A lysine near the end of a helix, just before the chain opens into a loop, was the landmark of this site on Cas2, a bacterial CRISPR-associated endoribonuclease.

Target: MYFVVSYDISDDKRRTKIHNTLKSYGQRVQYSVFECDLTDTQYAKLRGRLSKLIKPDTDSIRFYFLCACCRGKVERIGGELPRDNTIFFV

Starting antibody Fv: VH: QVQLVESGPALVKPTQTLTLTCSFSGFSFTNYFARISWIRQPPGKALEWLALIWGSDIKSYSSSLKTRLTISKDTSKSQVVLTMTNMDPVDTATYYCARDDGVEYSIDDYLDLWGRGTLVTVSS VL: QPVLTQPPSASGTPGQRVTISCSGSSSNIGDNDISWYQQVPGTAPKLLIYGDDERPSGVPDRFSGSKSATSASLAISGLQSEDEADYYCAALMLTIIEYWVFGGGTKLTVL

The two are predicted to dock like this:
């Protein structure tokens, strides 16, 4: 399954942990946005990990699943992606 | 009271299959993000992680032992079961089950609760 | 084979401060929470430090933890004879296949 995951996390430590978790599952395309291509089992594992980490009354994570036809239509405007070893301040 | 208790102790012969049961009480393993791990320690040696299982039934195994290990749970009996095939004298160790904290909205991973351990001896 | 490297032994006299190191890489230590476990001989390991530097209830404040990008440390101040034990650092690797890694352990002797 292919999806874009976007997150809005209020706490700096929790946001860093979510970022470090997502690094193993996908490619960062913006500071708080990853693109992932996972099996159902991998997605279930990621989903469970992220659900443990977020605080639902202050945080949100959104998953946008793309079918094969829509995956090729993703466009961007802008420069290169941030490096993975960059400290993330939001 | 929250606790984990390993079955045993056990004496097995080489090539036999070991089955260990971790009985848990005082917490729910369903719908929590808790994980239960099996860890062993040969006499006088370091801790070695073997396998884990999530309350959601997702499983992970030590890469060096994965062909010999099976982990499962029976939530109706509040048990986690480890099976290890083809036992050898080098597998003689104390076996622990341990809980990885399942506190919702916790950012930390740690083994907060350990069983007392059970000695498994593989005779020659 | 992922390696959290600890010195095999450490020693101190009562009242002194001792540190135990745990060395790894940015992917082992930098990206993951470190926890520390105390094992008195003949007993099960016991959680001592979690989240790099947090103490669970019942652990004296003379135990403290710290972490850098590639290394973690357990510090014991005011060393006491009952602190003689084995100490293990550990981390849960947050890869797709999650697994625990333990350090090799450090035997602390109180002289």

That lysine was target K52. Binder residues are marked HC (heavy chain) or LC (light chain), and numbering runs sequentially along each chain. All structures and effects on binding described here were computed predictions, and none was measured at the bench.

## HC F33K with LC L94W/I96L

The first mutant put lysine in place of an aromatic residue in CDR-H1 and changed two aliphatic residues in CDR-L3. The starting design had no reliable placement on Cas2, so the old residues had no assignable partners. Carrying these mutations, the Fv was predicted to be a weaker binder than the start, which remained the running best. Its placement was also uncertain, leaving the loss unexplained.

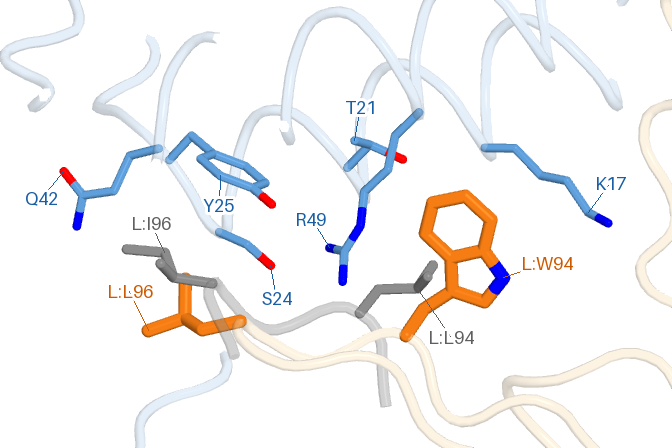
LC L94W/I96L is shown near target K17, S24, Y25 and R49, with old side chains gray, new ones orange and target residues blue. Each close-up shows one of several predicted models, with close polar atoms joined by dashes; some don't hold up in repeat predictions, and the text doesn't count them.

## HC Y105G

This mutation removed a CDR-H3 tyrosine whose partners were likewise unknown. In the predictions it looked like a wash, and it was not kept. HC G105 did form main-chain hydrogen bonds with the backbone of target K52 and I54, but these brought no clear advantage.

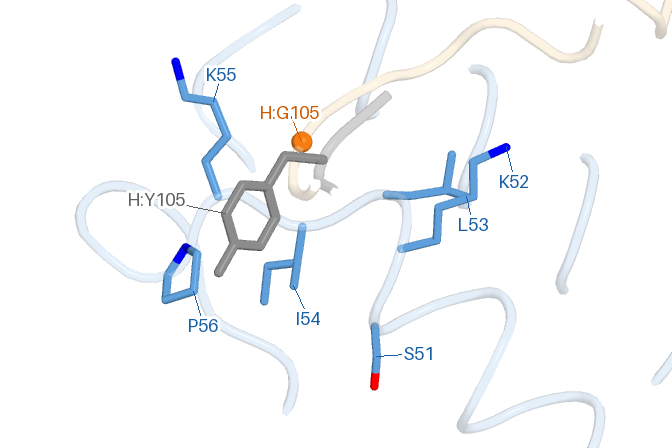
HC Y105G is shown beside the target stretch from S51 to P56.

## HC E104Q

The neighbouring glutamate, also without defined contacts, was changed to its amide. Predicted affinity rose, and this mutant became the running best. HC Q104 only grazed target K52, but the Fv now had a credible placement. So slight a contact hardly explained the gain, though the loop may have settled more readily without a charge here.

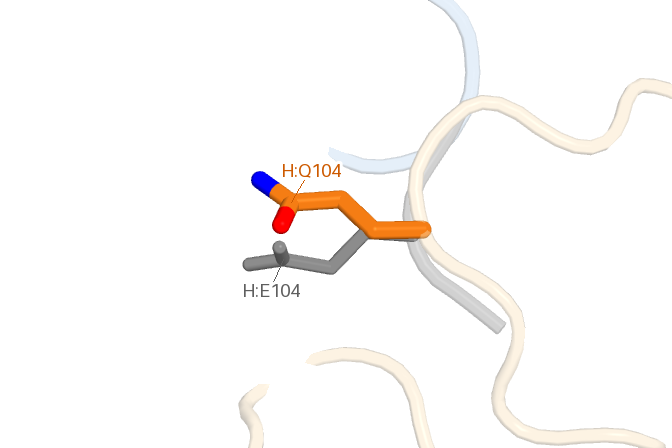
HC E104Q is shown with no target residue close enough to draw.

## HC D108G with LC L94V/I96V

In CDR-H3, HC D108 had a backbone hydrogen bond to target K52. LC L94 lay against target K17 and had a backbone hydrogen bond to S24, while LC I96 rested on target S24, Y25 and Q42. With all three shortened, the computed verdict was much worse binding, and the mutant was dropped. It had no dependable placement. Lost packing or a floppier CDR-H3 could have been responsible, but no single mutation could be blamed.

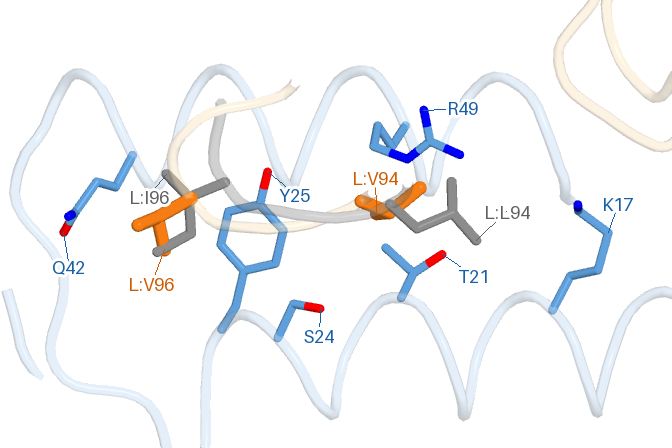
LC L94V/I96V is shown near target K17, S24, Y25 and Q42.

## HC D109R

This mutation reversed the charge of a CDR-H3 aspartate that formed salt bridges with target K17 and R49. It was expected to weaken binding severely and was discarded. The Fv no longer docked convincingly, probably because arginine brought repulsion where the carboxylate had drawn in basic side chains.

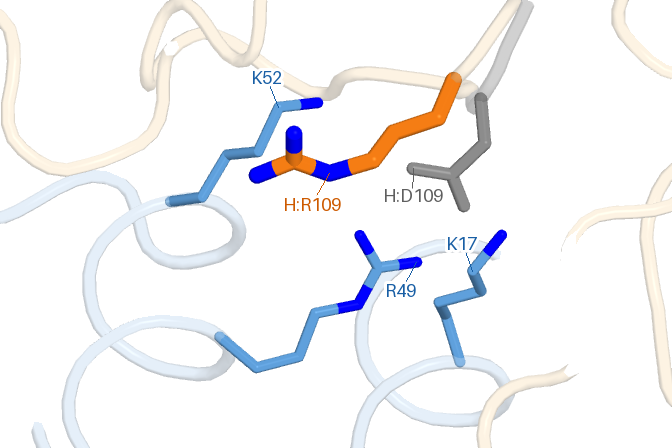
HC D109R is laid onto the earlier design's pose, beside target K17, R49 and K52.

## LC L94W

Here tryptophan alone replaced the CDR-L3 leucine that contacted target K17 and S24. Carrying it, the Fv was predicted to bind no differently from the running best, so leucine stayed. The indole leaned on target R49. Elsewhere, HC R35 lost its close approach to that like-charged residue, but HC I107 lost target L53 and HC D108 lost its bond to K52. Gains and losses may have cancelled.

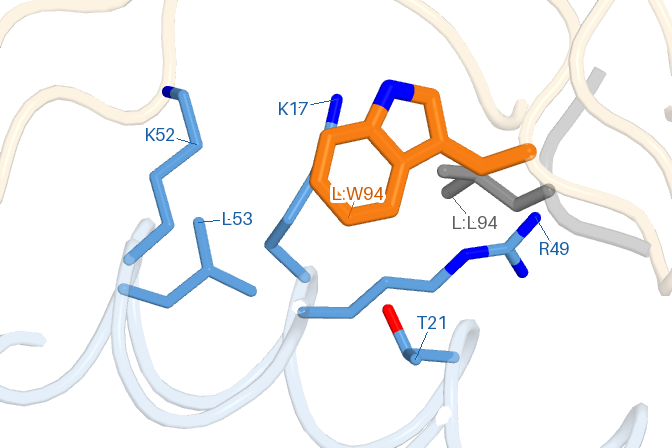
LC L94W is shown with target K17, T21, R49, K52 and L53.

## HC D100Y

Tyrosine replaced a CDR-H3 aspartate that had no consistent contact with Cas2. Honestly, the modelled mutant looked like a long step backward, and it was set aside. No trustworthy placement survived. Direct contacts did not explain this, but the ring may have crowded the loop, or the negative charge may have mattered near so basic a surface.

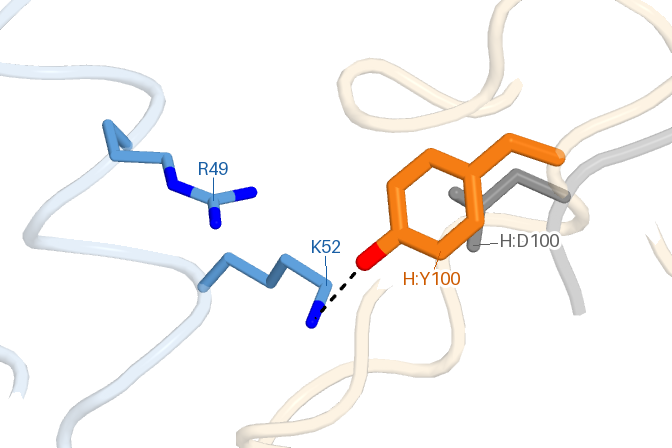
HC D100Y is shown with target R49 and K52.

## HC Y105H

In the running best, HC Y105 paired backbone to backbone with target K52 and lay across I54, K55 and P56. With histidine in its place, predicted affinity held steady, and the mutation was not adopted. Histidine preserved those contacts and added a hydrogen bond to the target I54 backbone, suggesting that either ring served about equally.

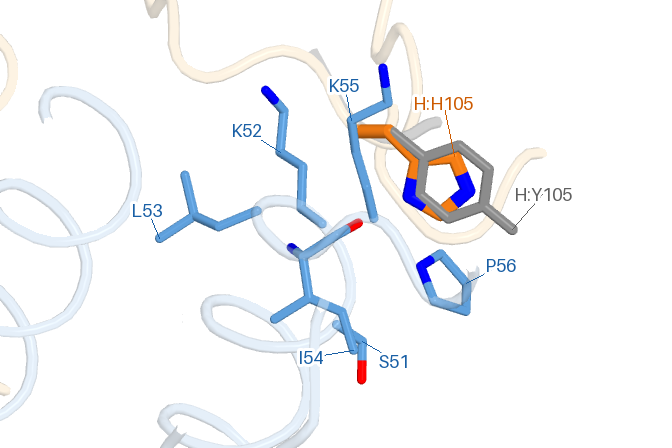
HC Y105H is shown against target K52, I54, K55 and P56.

## LC T95S

This mutation took a methyl group from a CDR-L3 threonine that just brushed target S24 and Y25. The computed verdict was unchanged binding, and threonine was retained. Serine made the same light contacts, although HC D108 lost its backbone bond to target K52. Apparently neither the methyl nor that bond contributed much.

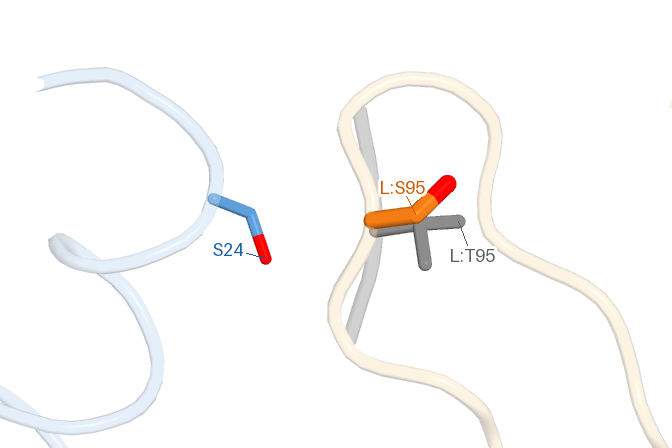
LC T95S is shown next to target S24.

## HC Y105G beside HC Q104

Glycine was tried again, now with HC E104Q present, removing the ring that covered target I54, K55 and P56. This time the mutation was expected to improve binding, and it joined the running best. HC G105 made main-chain hydrogen bonds with target K52 and I54. HC Q104 gained a hydrogen bond to the target S51 backbone and contact with P56, while HC D108 lost its bond to K52. Glycine probably let the loop fit closely enough for glutamine to engage, which would explain why it had offered nothing beside glutamate.

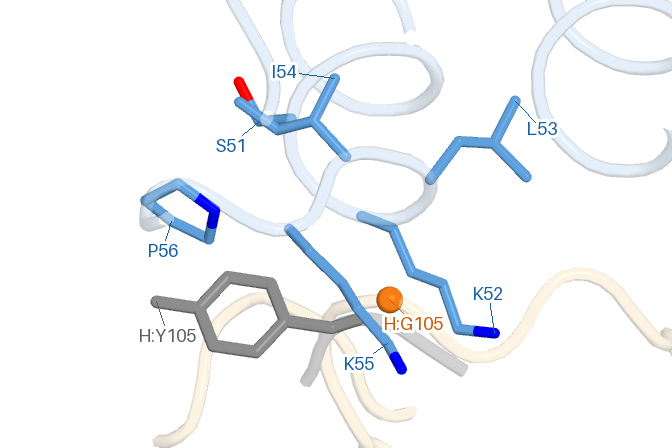
HC Y105G is shown with target S51, K52, I54 and P56.

## HC Q104I

Isoleucine replaced the glutamine that now bonded to the target S51 backbone and sat against K52 and P56. Carrying it, the Fv was predicted to bind far more weakly than the running best, so glutamine stayed. HC I104 merely skimmed target S51, K52 and I54. The position seemed to need a side-chain hydrogen-bond donor, which neither isoleucine nor the original glutamate supplied.

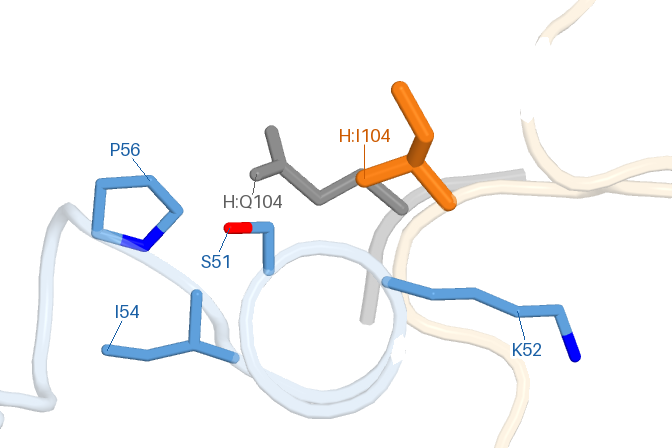
HC Q104I is shown with target S51, K52, I54 and P56.

## LC S26I

This mutation put a hydrophobic side chain on CDR-L1, where serine had no persistent target contact. The modelled mutant looked no better or worse and was not kept. Isoleucine found no lasting partner either, as one might expect outside the interface.

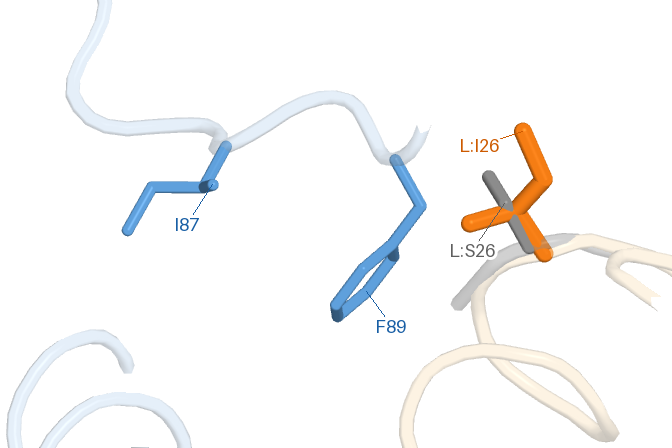
LC S26I is shown with target I87 and F89.

## HC R35I/I107T with LC L94I

HC R35, in CDR-H1, sat close to the like charges of target R49 and K52. HC I107, in CDR-H3, touched target K13 and R14 and had a backbone hydrogen bond to K17. LC L94 touched target K17 and N20 and had a backbone bond to S24. With the three changed together, predicted affinity rose, giving a new running best.

HC I35 lightly touched target R49 and K52, and HC T107 nestled against K13, R14 and K17. LC I94 shifted to target T21 and R49, keeping the S24 bond. HC D108 gained a salt bridge to target K13, and HC D109 traded K17 for K52. Relief of repulsion was a plausible explanation, but none of these mutations was tested alone.

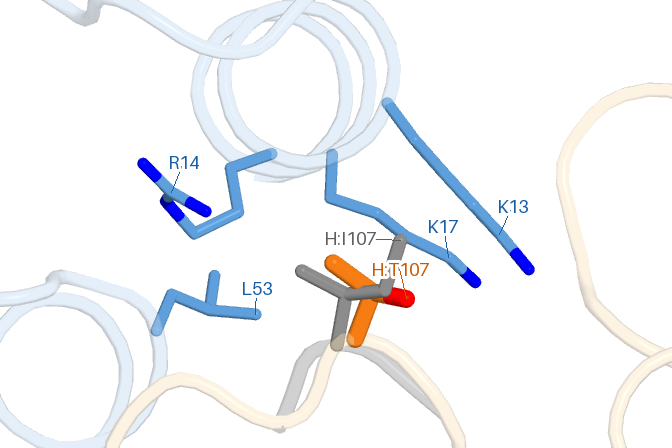
HC I107T is shown with target K13, R14, K17 and L53.

## HC G105Y

Tyrosine was restored where glycine paired with the backbone of target K52 and I54. The computed verdict was sharply worsened binding, and glycine stayed. The ring returned to target I54, K55 and P56, and new backbone bonds linked HC T107 to target K17 and LC I96 to K45. However, the main-chain bond to target I54 disappeared, HC Q104 lost S51 and P56, and HC W54 lost K52. The ring's bulk probably cost more in neighbouring contacts than its own packing repaid.

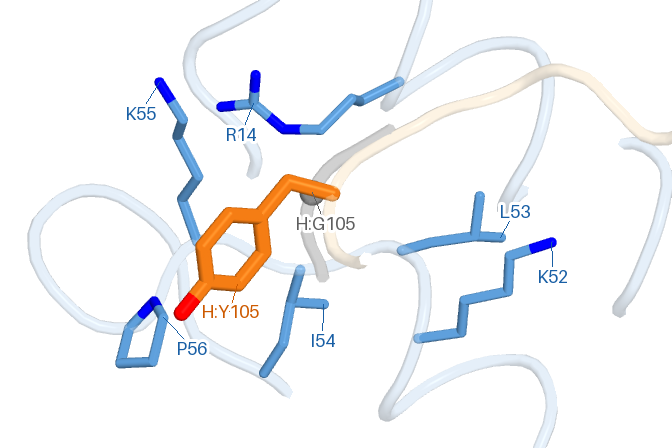
HC G105Y is shown with target R14 and the stretch from K52 to P56.

## HC S60D

Aspartate replaced a CDR-H2 serine with no regular partner on Cas2. The mutation was expected to improve binding and was carried forward. HC D60 formed a salt bridge with target K45, and LC I96 gained a backbone hydrogen bond to the same lysine. The added charge pairing was the likely source of the gain.

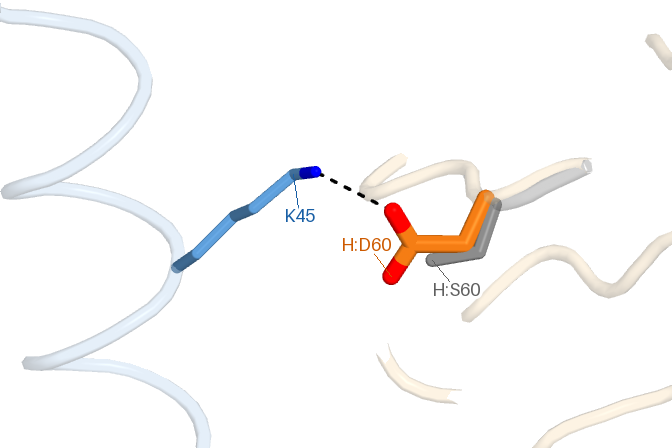
HC S60D is shown with target K45.

## What the predictions favored

The overall best carried HC R35I/S60D/E104Q/Y105G/I107T and LC L94I. It was predicted to bind far better than the start, with a confidently modelled interface.

Final Fv: VH: QVQLVESGPALVKPTQTLTLTCSFSGFSFTNYFAIISWIRQPPGKALEWLALIWGSDIKDYSSSLKTRLTISKDTSKSQVVLTMTNMDPVDTATYYCARDDGVQGSTDDYLDLWGRGTLVTVSS VL: QPVLTQPPSASGTPGQRVTISCSGSSSNIGDNDISWYQQVPGTAPKLLIYGDDERPSGVPDRFSGSKSATSASLAISGLQSEDEADYYCAALMITIIEYWVFGGGTKLTVL

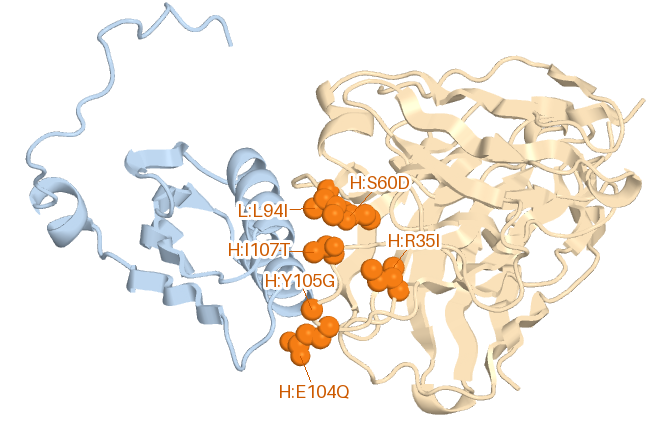
The final complex is shown with the target pale blue, the binder pale orange and side chains that differ from the start as orange spheres.

The predictions favored carboxylates facing this basic surface. HC D60 paired with target K45, HC D100 with K52, HC D108 with K13, and HC D109 with R49 and K52. LC D33 and LC E98, neither of which was varied, paired with target K17 and R49 respectively.

At the end of the target helix, the preference was for glutamine at HC 104 together with glycine at HC 105, both hydrogen-bonding to the target backbone. HC F33, W54 and I58 supplied aromatic and aliphatic packing along that helix, HC T107 lay against target K13, R14 and K17, and LC I94 and I96 provided aliphatic contacts around target T21 and Y25.

The things to avoid were positive charge near target R49 and K52, a bulky ring in place of HC D100, a ring at HC 105 beside the glutamine, and a hydrophobic replacement for HC Q104. Shortening HC D108, LC L94 and LC I96 together was also costly, whereas the mutations tried at LC 26 and LC 95 made little predicted difference.